Q: How can a nanobody grip a mostly helical site where acidic side chains, which are costly to strip of water, lie among leucines and aromatic rings? The target is a bacterial large polyvalent protein-associated domain-containing protein.

Target sequence: MDDILNKDERFRYMLLDRMRTDCEYYLGNGGRNARELWAGDEQLQIEYMVALYNSFDEDSKPQWLTLDEIYEFKELMCDNSYK

Starting nanobody: QVQLQESGGGLVQAGGSLTLSCAVSGLNIRTSRMGWFRQAPGKEREFVAAIFGVSDRTYYTDSVKGRFTISRDNAKNTVFLQMNSLKPEDTAVYYCAAAPYRLRDVEISLSEVDYWGQGTQVTVSS

The two are predicted to dock like this:
């Protein structure tokens, strides 16, 4: 966890965007296969995404992802009722 | 195998209402973009409405906004289209459609649809 948070801002934006794309694929055409996730695990993916999102100052938050949207991924990916 | 079965079509006078249903088997409608398309004679199939996400986000083509309401019953794995204030130009075969999840961009393009129903006819008389 801490090693990705210590990366520069550009790296953290790119990683968070990659992880967002991975979640969409996982839920869409990816067959809910955890291998499609950067973290390799649904819960860990969400934990990293929340940590990355919160690592940005308020005026530096990405415009292409909100915390509510990360929690939508959490519900769809991690809750057994969606499986 | 995925099956989408529409029902509820029929003949109705202008200004009237109909409710369409789409019973789905073989996929979980909560994790898909579910939608309705329609095809009038001599025209291309066009997007009408979509619903998806945990909060039932909805999107409508401009010509039906305020008149049509898409909804779903996740426990019954069924999607609905409530059509009010119907006009003769709403006359078409209506198709239920399923497309892969997306976080944003709620409209469904024809090329994104993985599964179609067989369609149900809606005819709106003057």
């Amino acid at each position: 966890m801490d090693d990705i948070l210590n990366k520069d801002e550009r790296f953290r934006y790119m990683l968070l965007d990659r992880m967002r794309t991975d979640c969409e694929y996982y839920l869409g055409n990816g067959g809910r296969n955890a291998r499609e996730l950067w973290a390799g695990d649904e819960q860990l993916q969400i934990e990293y995404m929340v940590a990355l999102y919160n690592s940005f100052d308020e005026d530096s938050k990405p415009q292409w992802l909100t915390l509510d949207e990360i929690y939508e991924f959490k519900e769809l990916m991690c809750d057994n009722s969606y499986k | 195998q995925v099956q989408l079965q529409e029902s509820g079509g029929g003949l109705v006078q202008a200004g009237g209402s109909l409710t369409l249903s789409c019973a789905v088997s073989g996929l979980n409608i909560r994790t898909s973009r579910m939608g309705w398309f329609r095809q009038a004679p001599g025209k291309e199939r066009e997007f009408v409405a979509a619903i998806f996400g945990v909060s039932d986000r909805t999107y409508y083509t401009d010509s039906v906004k305020g008149r049509f309401t898409i909804s779903r019953d996740n426990a019954k794995n069924t999607v609905f289209l409530q059509m009010n204030s119907l006009k003769p130009e709403d006359t078409a075969v209506y198709y239920c459609a399923a497309a892969p999840y997306r976080l944003r961009d709620v409209e469904i393009s024809l090329s994104e649809v993985d599964y179609w129903g067989q369609g149900t006819q809606v005819t709106v008389s003057s």

A: It has to cover the greasy parts while giving the charges partners. Every structure and outcome here is computed, with nothing measured. Numbering runs sequentially along each chain, without an antibody scheme. The baseline is the best design so far.

Q: The first trial is L103F, in CDR3. The binder's Leu103 rests against the target's Arg20, Glu24, Glu69 and Phe73, its backbone hydrogen-bonding to Glu24. Where does the variant stand?

A: Behind the baseline in predicted binding. No reliable pose emerges, so any difficulty fitting the ring is conjecture.

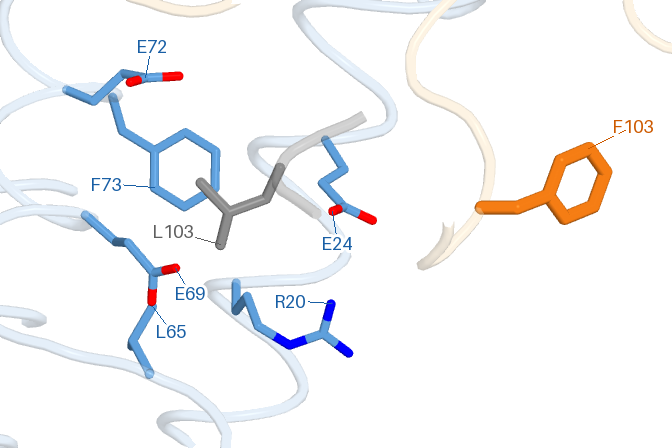
L103F overlaid on the baseline pose near the target's Arg20, Glu24 and Phe73, with the old side chain gray, the new one orange and target residues blue. Dashes in these pictures mark polar contacts in a single prediction; some don't hold up in repeat predictions, and the text doesn't count them.

Q: Does L103W, replacing the same leucine, bind less well than the baseline?

A: Yes, far less well by prediction, and its placement is uncertain. The indole may be too bulky here.

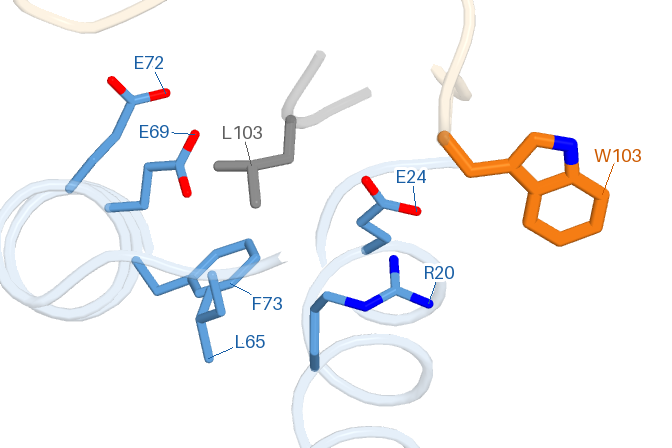
L103W overlaid on the baseline pose near the target's Glu24, Glu69 and Phe73.

Q: R57E+L103G+R104K also changes the binder's Arg57 in CDR2, salt-bridged to the target's Glu72, and Arg104 in CDR3, which pairs with the target's Glu69 and leans on Trp64. Would binding stay the same?

A: No, it is predicted to fall sharply, with no dependable pose. Charge repulsion and lost packing are both plausible, but the substitutions cannot be judged separately.

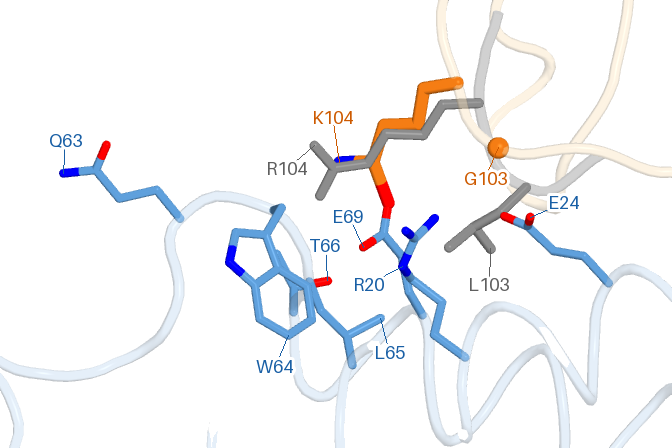
R104K and L103G beside the target's Glu24, Trp64 and Glu69.

Q: The binder's Arg102, in CDR3, only grazes the target's Glu24. Is R102K favourable or unfavourable?

A: Strongly unfavourable in the prediction, which settles on no pose. Lysine keeps the charge, and so faint a contact does not explain the loss.

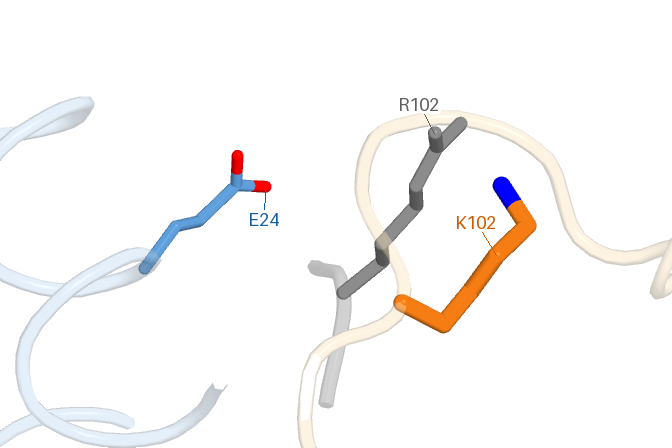
R102K overlaid on the baseline pose beside the target's Glu24.

Q: In CDR1, the binder's Arg30 lies against the target's Tyr82 and hydrogen-bonds to it. Which way does R30L push binding?

A: Upward, as modelled, so R30L enters the baseline. Leu30 keeps the packing without the hydrogen bond. A compact hydrocarbon may cover the ring at less cost than a flexible, charged chain.

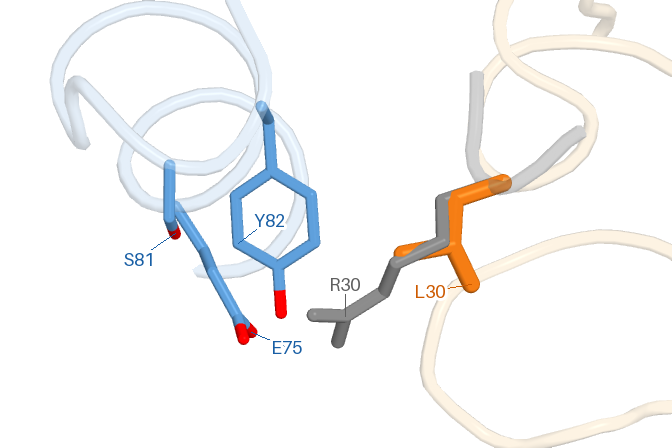
R30L near the target's Glu75, Ser81 and Tyr82.

Q: The binder's Pro100, in CDR3, sits against the target's Gly28 and Asn29. Does P100G make a weaker or stronger partner?

A: Much weaker, the prediction suggests, with no trustworthy pose. Glycine probably gives up both the ring's close fit and its restraint on the loop.

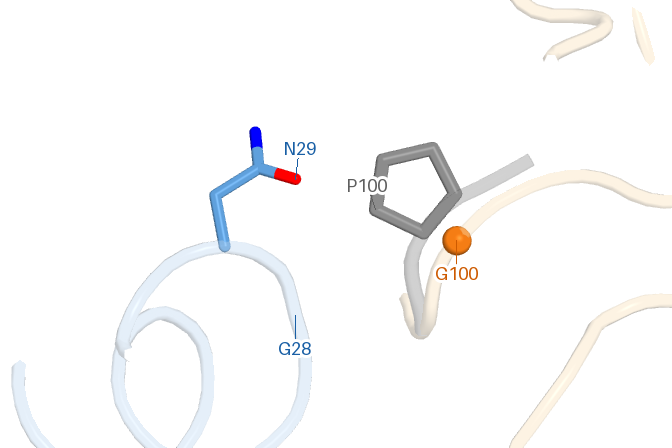
P100G beside the target's Gly28 and Asn29.

Q: L103V shortens the binder's leucine that meets the target's Arg20, Glu24, Glu69 and Phe73. Where does it stand?

A: Far behind the baseline in computed binding, and without a clear pose. Valine branches close to the backbone and may not reach far enough.

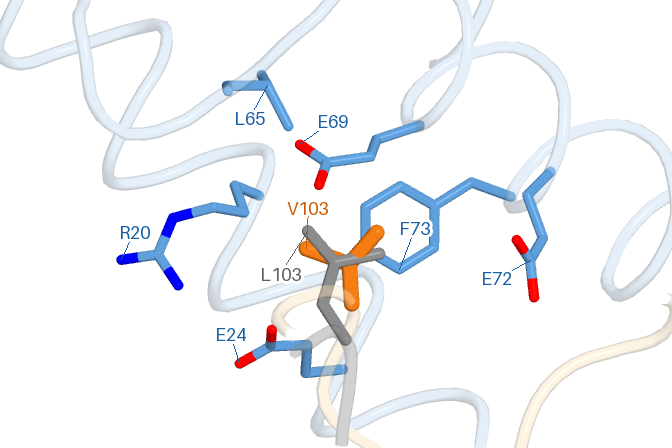
L103V near the target's Arg20, Glu24, Glu69 and Phe73.

Q: F52I+S55R+L103F changes that leucine along with the binder's Phe52 and Ser55, CDR2 residues with no lasting target contact. Does it bind less well?

A: No, it is predicted to bind better, and all three carry forward. Ile52 still makes no steady contact. Arg55 forms salt bridges with the target's Asp68 and Glu75 and lies along Glu72. Phe103 keeps leucine's contacts and adds the target's Leu65, while the binder's Tyr101 loses a hydrogen bond to Glu72. The new salt bridges could explain the gain, but no substitution can claim it alone. Since L103F fares worse by itself, its value may depend on context.

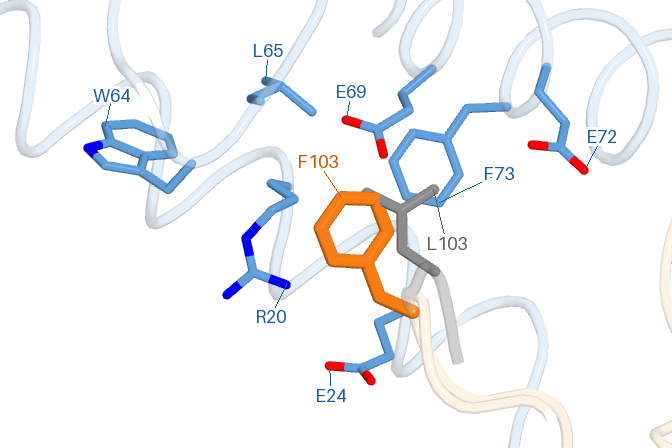
L103F among the target's Arg20, Glu24, Leu65, Glu69 and Phe73.

Q: Consider L30A+T31E+R57H. The binder's Leu30 covers the target's Tyr82, Thr31 brushes Leu27, Arg32, Leu76 and Tyr82, and Arg57 pairs with Glu72. Would binding hold steady?

A: No, a steep drop is predicted, and the pose is unresolved. Alanine offers less surface, glutamate brings acid to an acidic site, and histidine is mostly uncharged. Any of these could contribute.

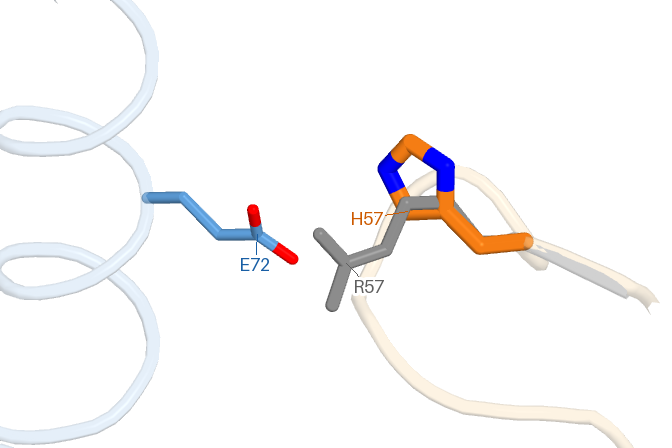
R57H overlaid on the baseline pose beside the target's Glu72.

Q: T31I+P100S+F103L alters the binder's lightly touching Thr31, its Pro100 against the target's Gly28 and Asn29, and its Phe103 in the patch around the target's Phe73. Is that favourable?

A: It is computed to be very unfavourable. Ile31 makes only glancing contacts, Ser100 loses Asn29, and Leu103 loses Leu65. The binder's Tyr101 regains its bond to Glu72, while Arg104 adds packing on the target's Glu69 and a hydrogen bond to Gln63's backbone. These gains apparently fail to compensate. Losing proline is a suspect, given P100G, but is not isolated here.

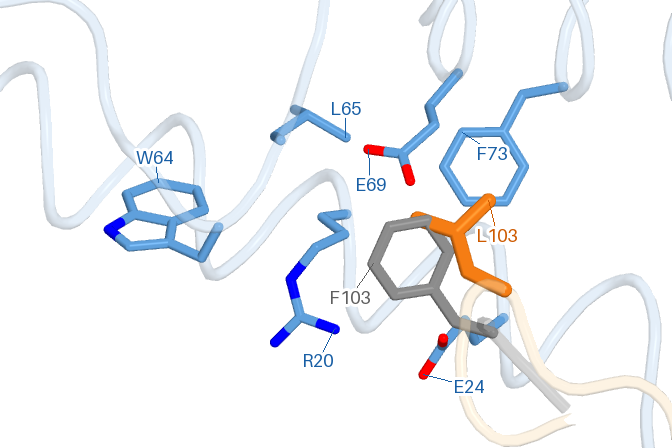
F103L near the target's Glu24, Leu65, Glu69 and Phe73.

Q: In which direction does P100Y, replacing the binder's proline at the target's Gly28 and Asn29, move binding?

A: Far downward in the prediction, with no convincing pose. Small, polar and aromatic replacements have now all accompanied losses, suggesting that proline's particular shape matters.

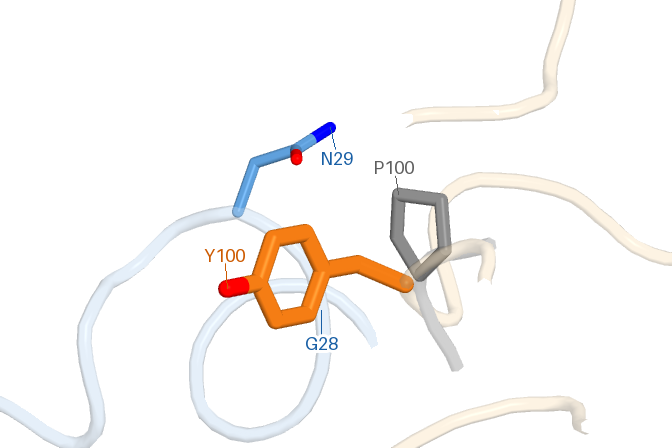
P100Y overlaid on the baseline pose at the target's Gly28 and Asn29.

Q: Take N28D+L30D+V54I. The binder's Asn28, in CDR1, hydrogen-bonds to the backbone of the target's Tyr82, and Leu30 covers that residue. Val54, in CDR2, touches the target's Glu72, Glu75 and Tyr82. Is the variant weaker or stronger?

A: It is expected to be far weaker, and cannot be placed reliably. Two new carboxylates may suit this acidic target poorly, though crowding by isoleucine is also possible.

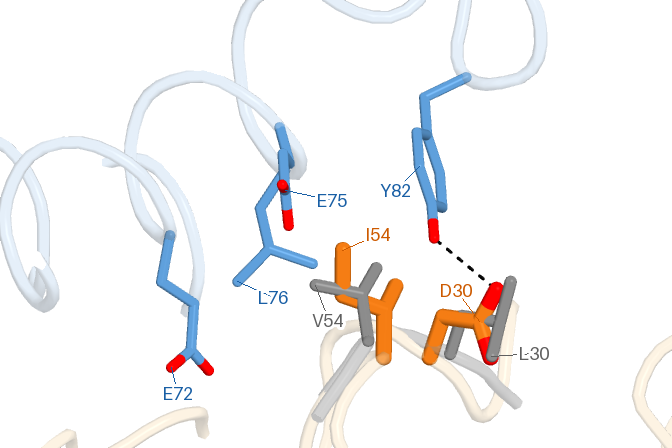
V54I and L30D near the target's Glu72, Glu75, Leu76 and Tyr82.

Q: The binder's Arg55 bridges the target's Asp68 and Glu75 and lies along Glu72. Where does R55K stand?

A: About level in predicted binding, so the baseline keeps arginine. Lys55 retains only the Asp68 salt bridge, which suggests that one well-placed positive charge does most of the work.

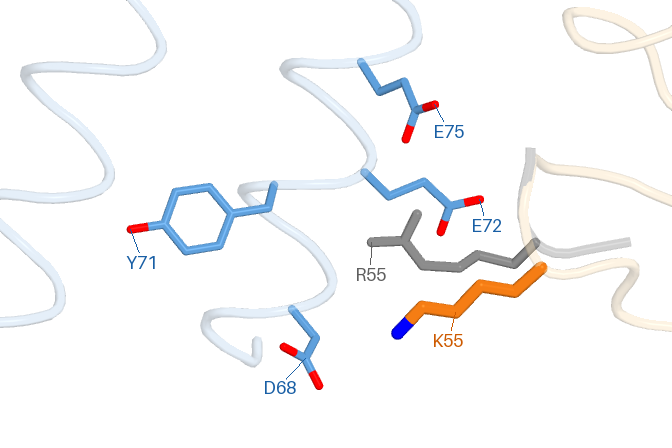
R55K near the target's Asp68, Glu72 and Glu75.

Q: R57G+Y101G+R104S replaces the binder's arginines paired with the target's Glu72 and Glu69, the latter also touching Trp64. It changes CDR3's Tyr101 too, which nestles against the target's Glu24, Leu27, Phe73 and Leu76. Does it bind less well?

A: Yes, far less well as modelled, with no credible pose. Two salt bridges and an aromatic ring go together, so their shares are unknown.

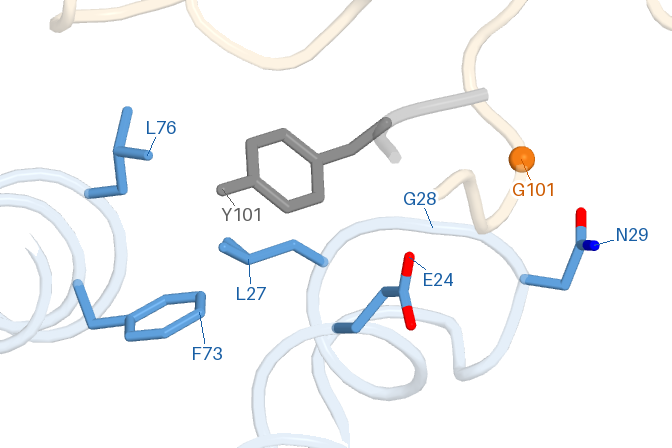
Y101G overlaid on the baseline pose near the target's Leu27, Phe73 and Leu76.

Q: If Y101A were the only difference, trimming that same tyrosine, would binding remain the same?

A: No, the computed decrease is large. Ala101 merely skims the target's Glu24, and the pose shifts. The binder's Pro100 leaves the target's Gly28 and Asn29, and its Val54 leaves Glu75. The ring seems to anchor the wider interface.

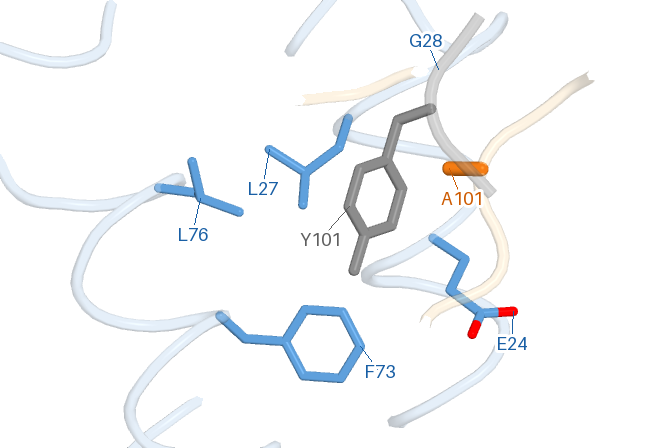
Y101A beside the target's Glu24, Leu27, Phe73 and Leu76.

Q: Is V54T favourable or unfavourable, given that the binder's Val54 touches the target's Glu72, Glu75 and Tyr82?

A: Favourable by prediction, and it joins the baseline. Thr54 hydrogen-bonds to both glutamates and rests on the target's Leu76 and Tyr82. Backbone hydrogen bonds also link the binder's Thr54 and Arg55 with Glu72. Threonine is about valine's size, so it probably preserves the fit while its hydroxyl satisfies the acids.

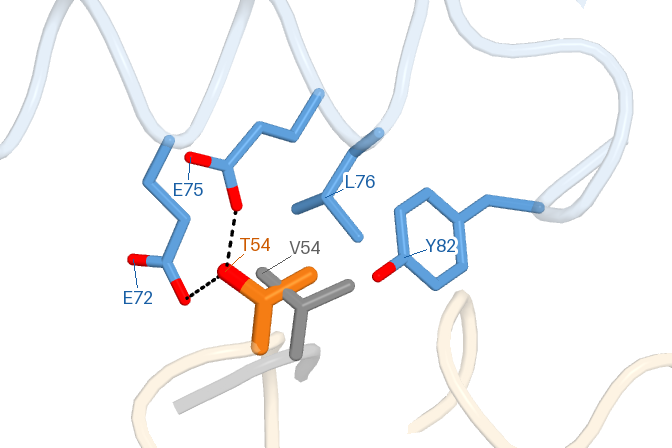
V54T among the target's Glu72, Glu75, Leu76 and Tyr82.

Q: Which way does R102S push binding, with the binder's Arg102 hardly reaching the target's Glu24?

A: Sharply downward in the prediction, although Ser102 gains a hydrogen bond to Glu24. The contacts do not account for this. Since lysine also fares badly, arginine may support the loop in a way that charge alone cannot.

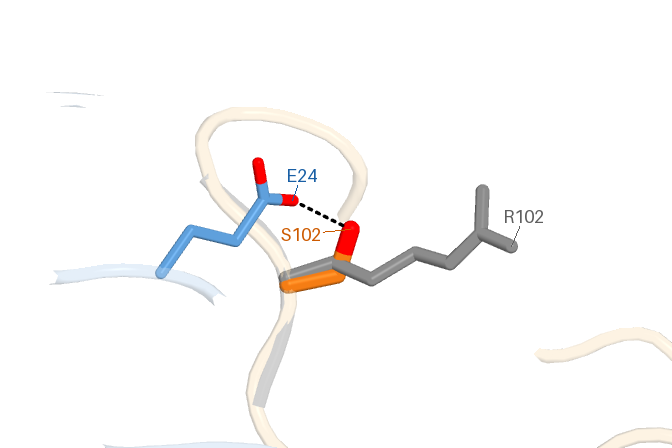
R102S beside the target's Glu24.

Q: Which design is best overall?

A: The one carrying R30L+F52I+V54T+S55R+L103F. Its predicted binding is far better than the start's, and its interface is modelled with confidence.

Final sequence: QVQLQESGGGLVQAGGSLTLSCAVSGLNILTSRMGWFRQAPGKEREFVAAIIGTRDRTYYTDSVKGRFTISRDNAKNTVFLQMNSLKPEDTAVYYCAAAPYRFRDVEISLSEVDYWGQGTQVTVSS

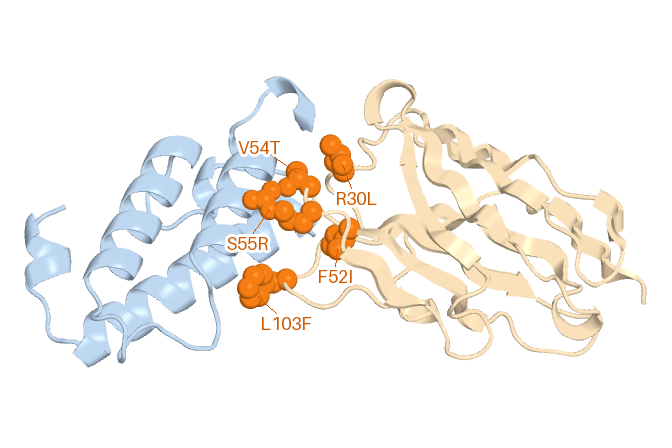
The final complex, with the target pale blue, the binder pale orange and side chains that differ from the start as orange spheres.

Q: What does this target want from a binder?

A: The predictions favor a CDR3 with Pro100 against the target's Gly28 and Asn29, Tyr101 on its Leu27, Phe73 and Leu76, and Arg102 retained despite scant contact. Binder position 103 suits leucine or, alongside the CDR2 substitutions, phenylalanine.

Facing the target's acids, they favor a small hydroxyl side chain at binder position 54 and arginine or lysine at 55. The binder's Arg57 and Arg104 supply further salt bridges, though neither is tested alone. At the target's Tyr82, the binder's Leu30 is preferred to arginine, with Asn28 bonding to the target backbone.

They argue against replacing the binder's Pro100 or Arg102, shrinking Tyr101, or putting valine or tryptophan at 103. Added acidic residues also look unwelcome, although that evidence comes only from combined substitutions.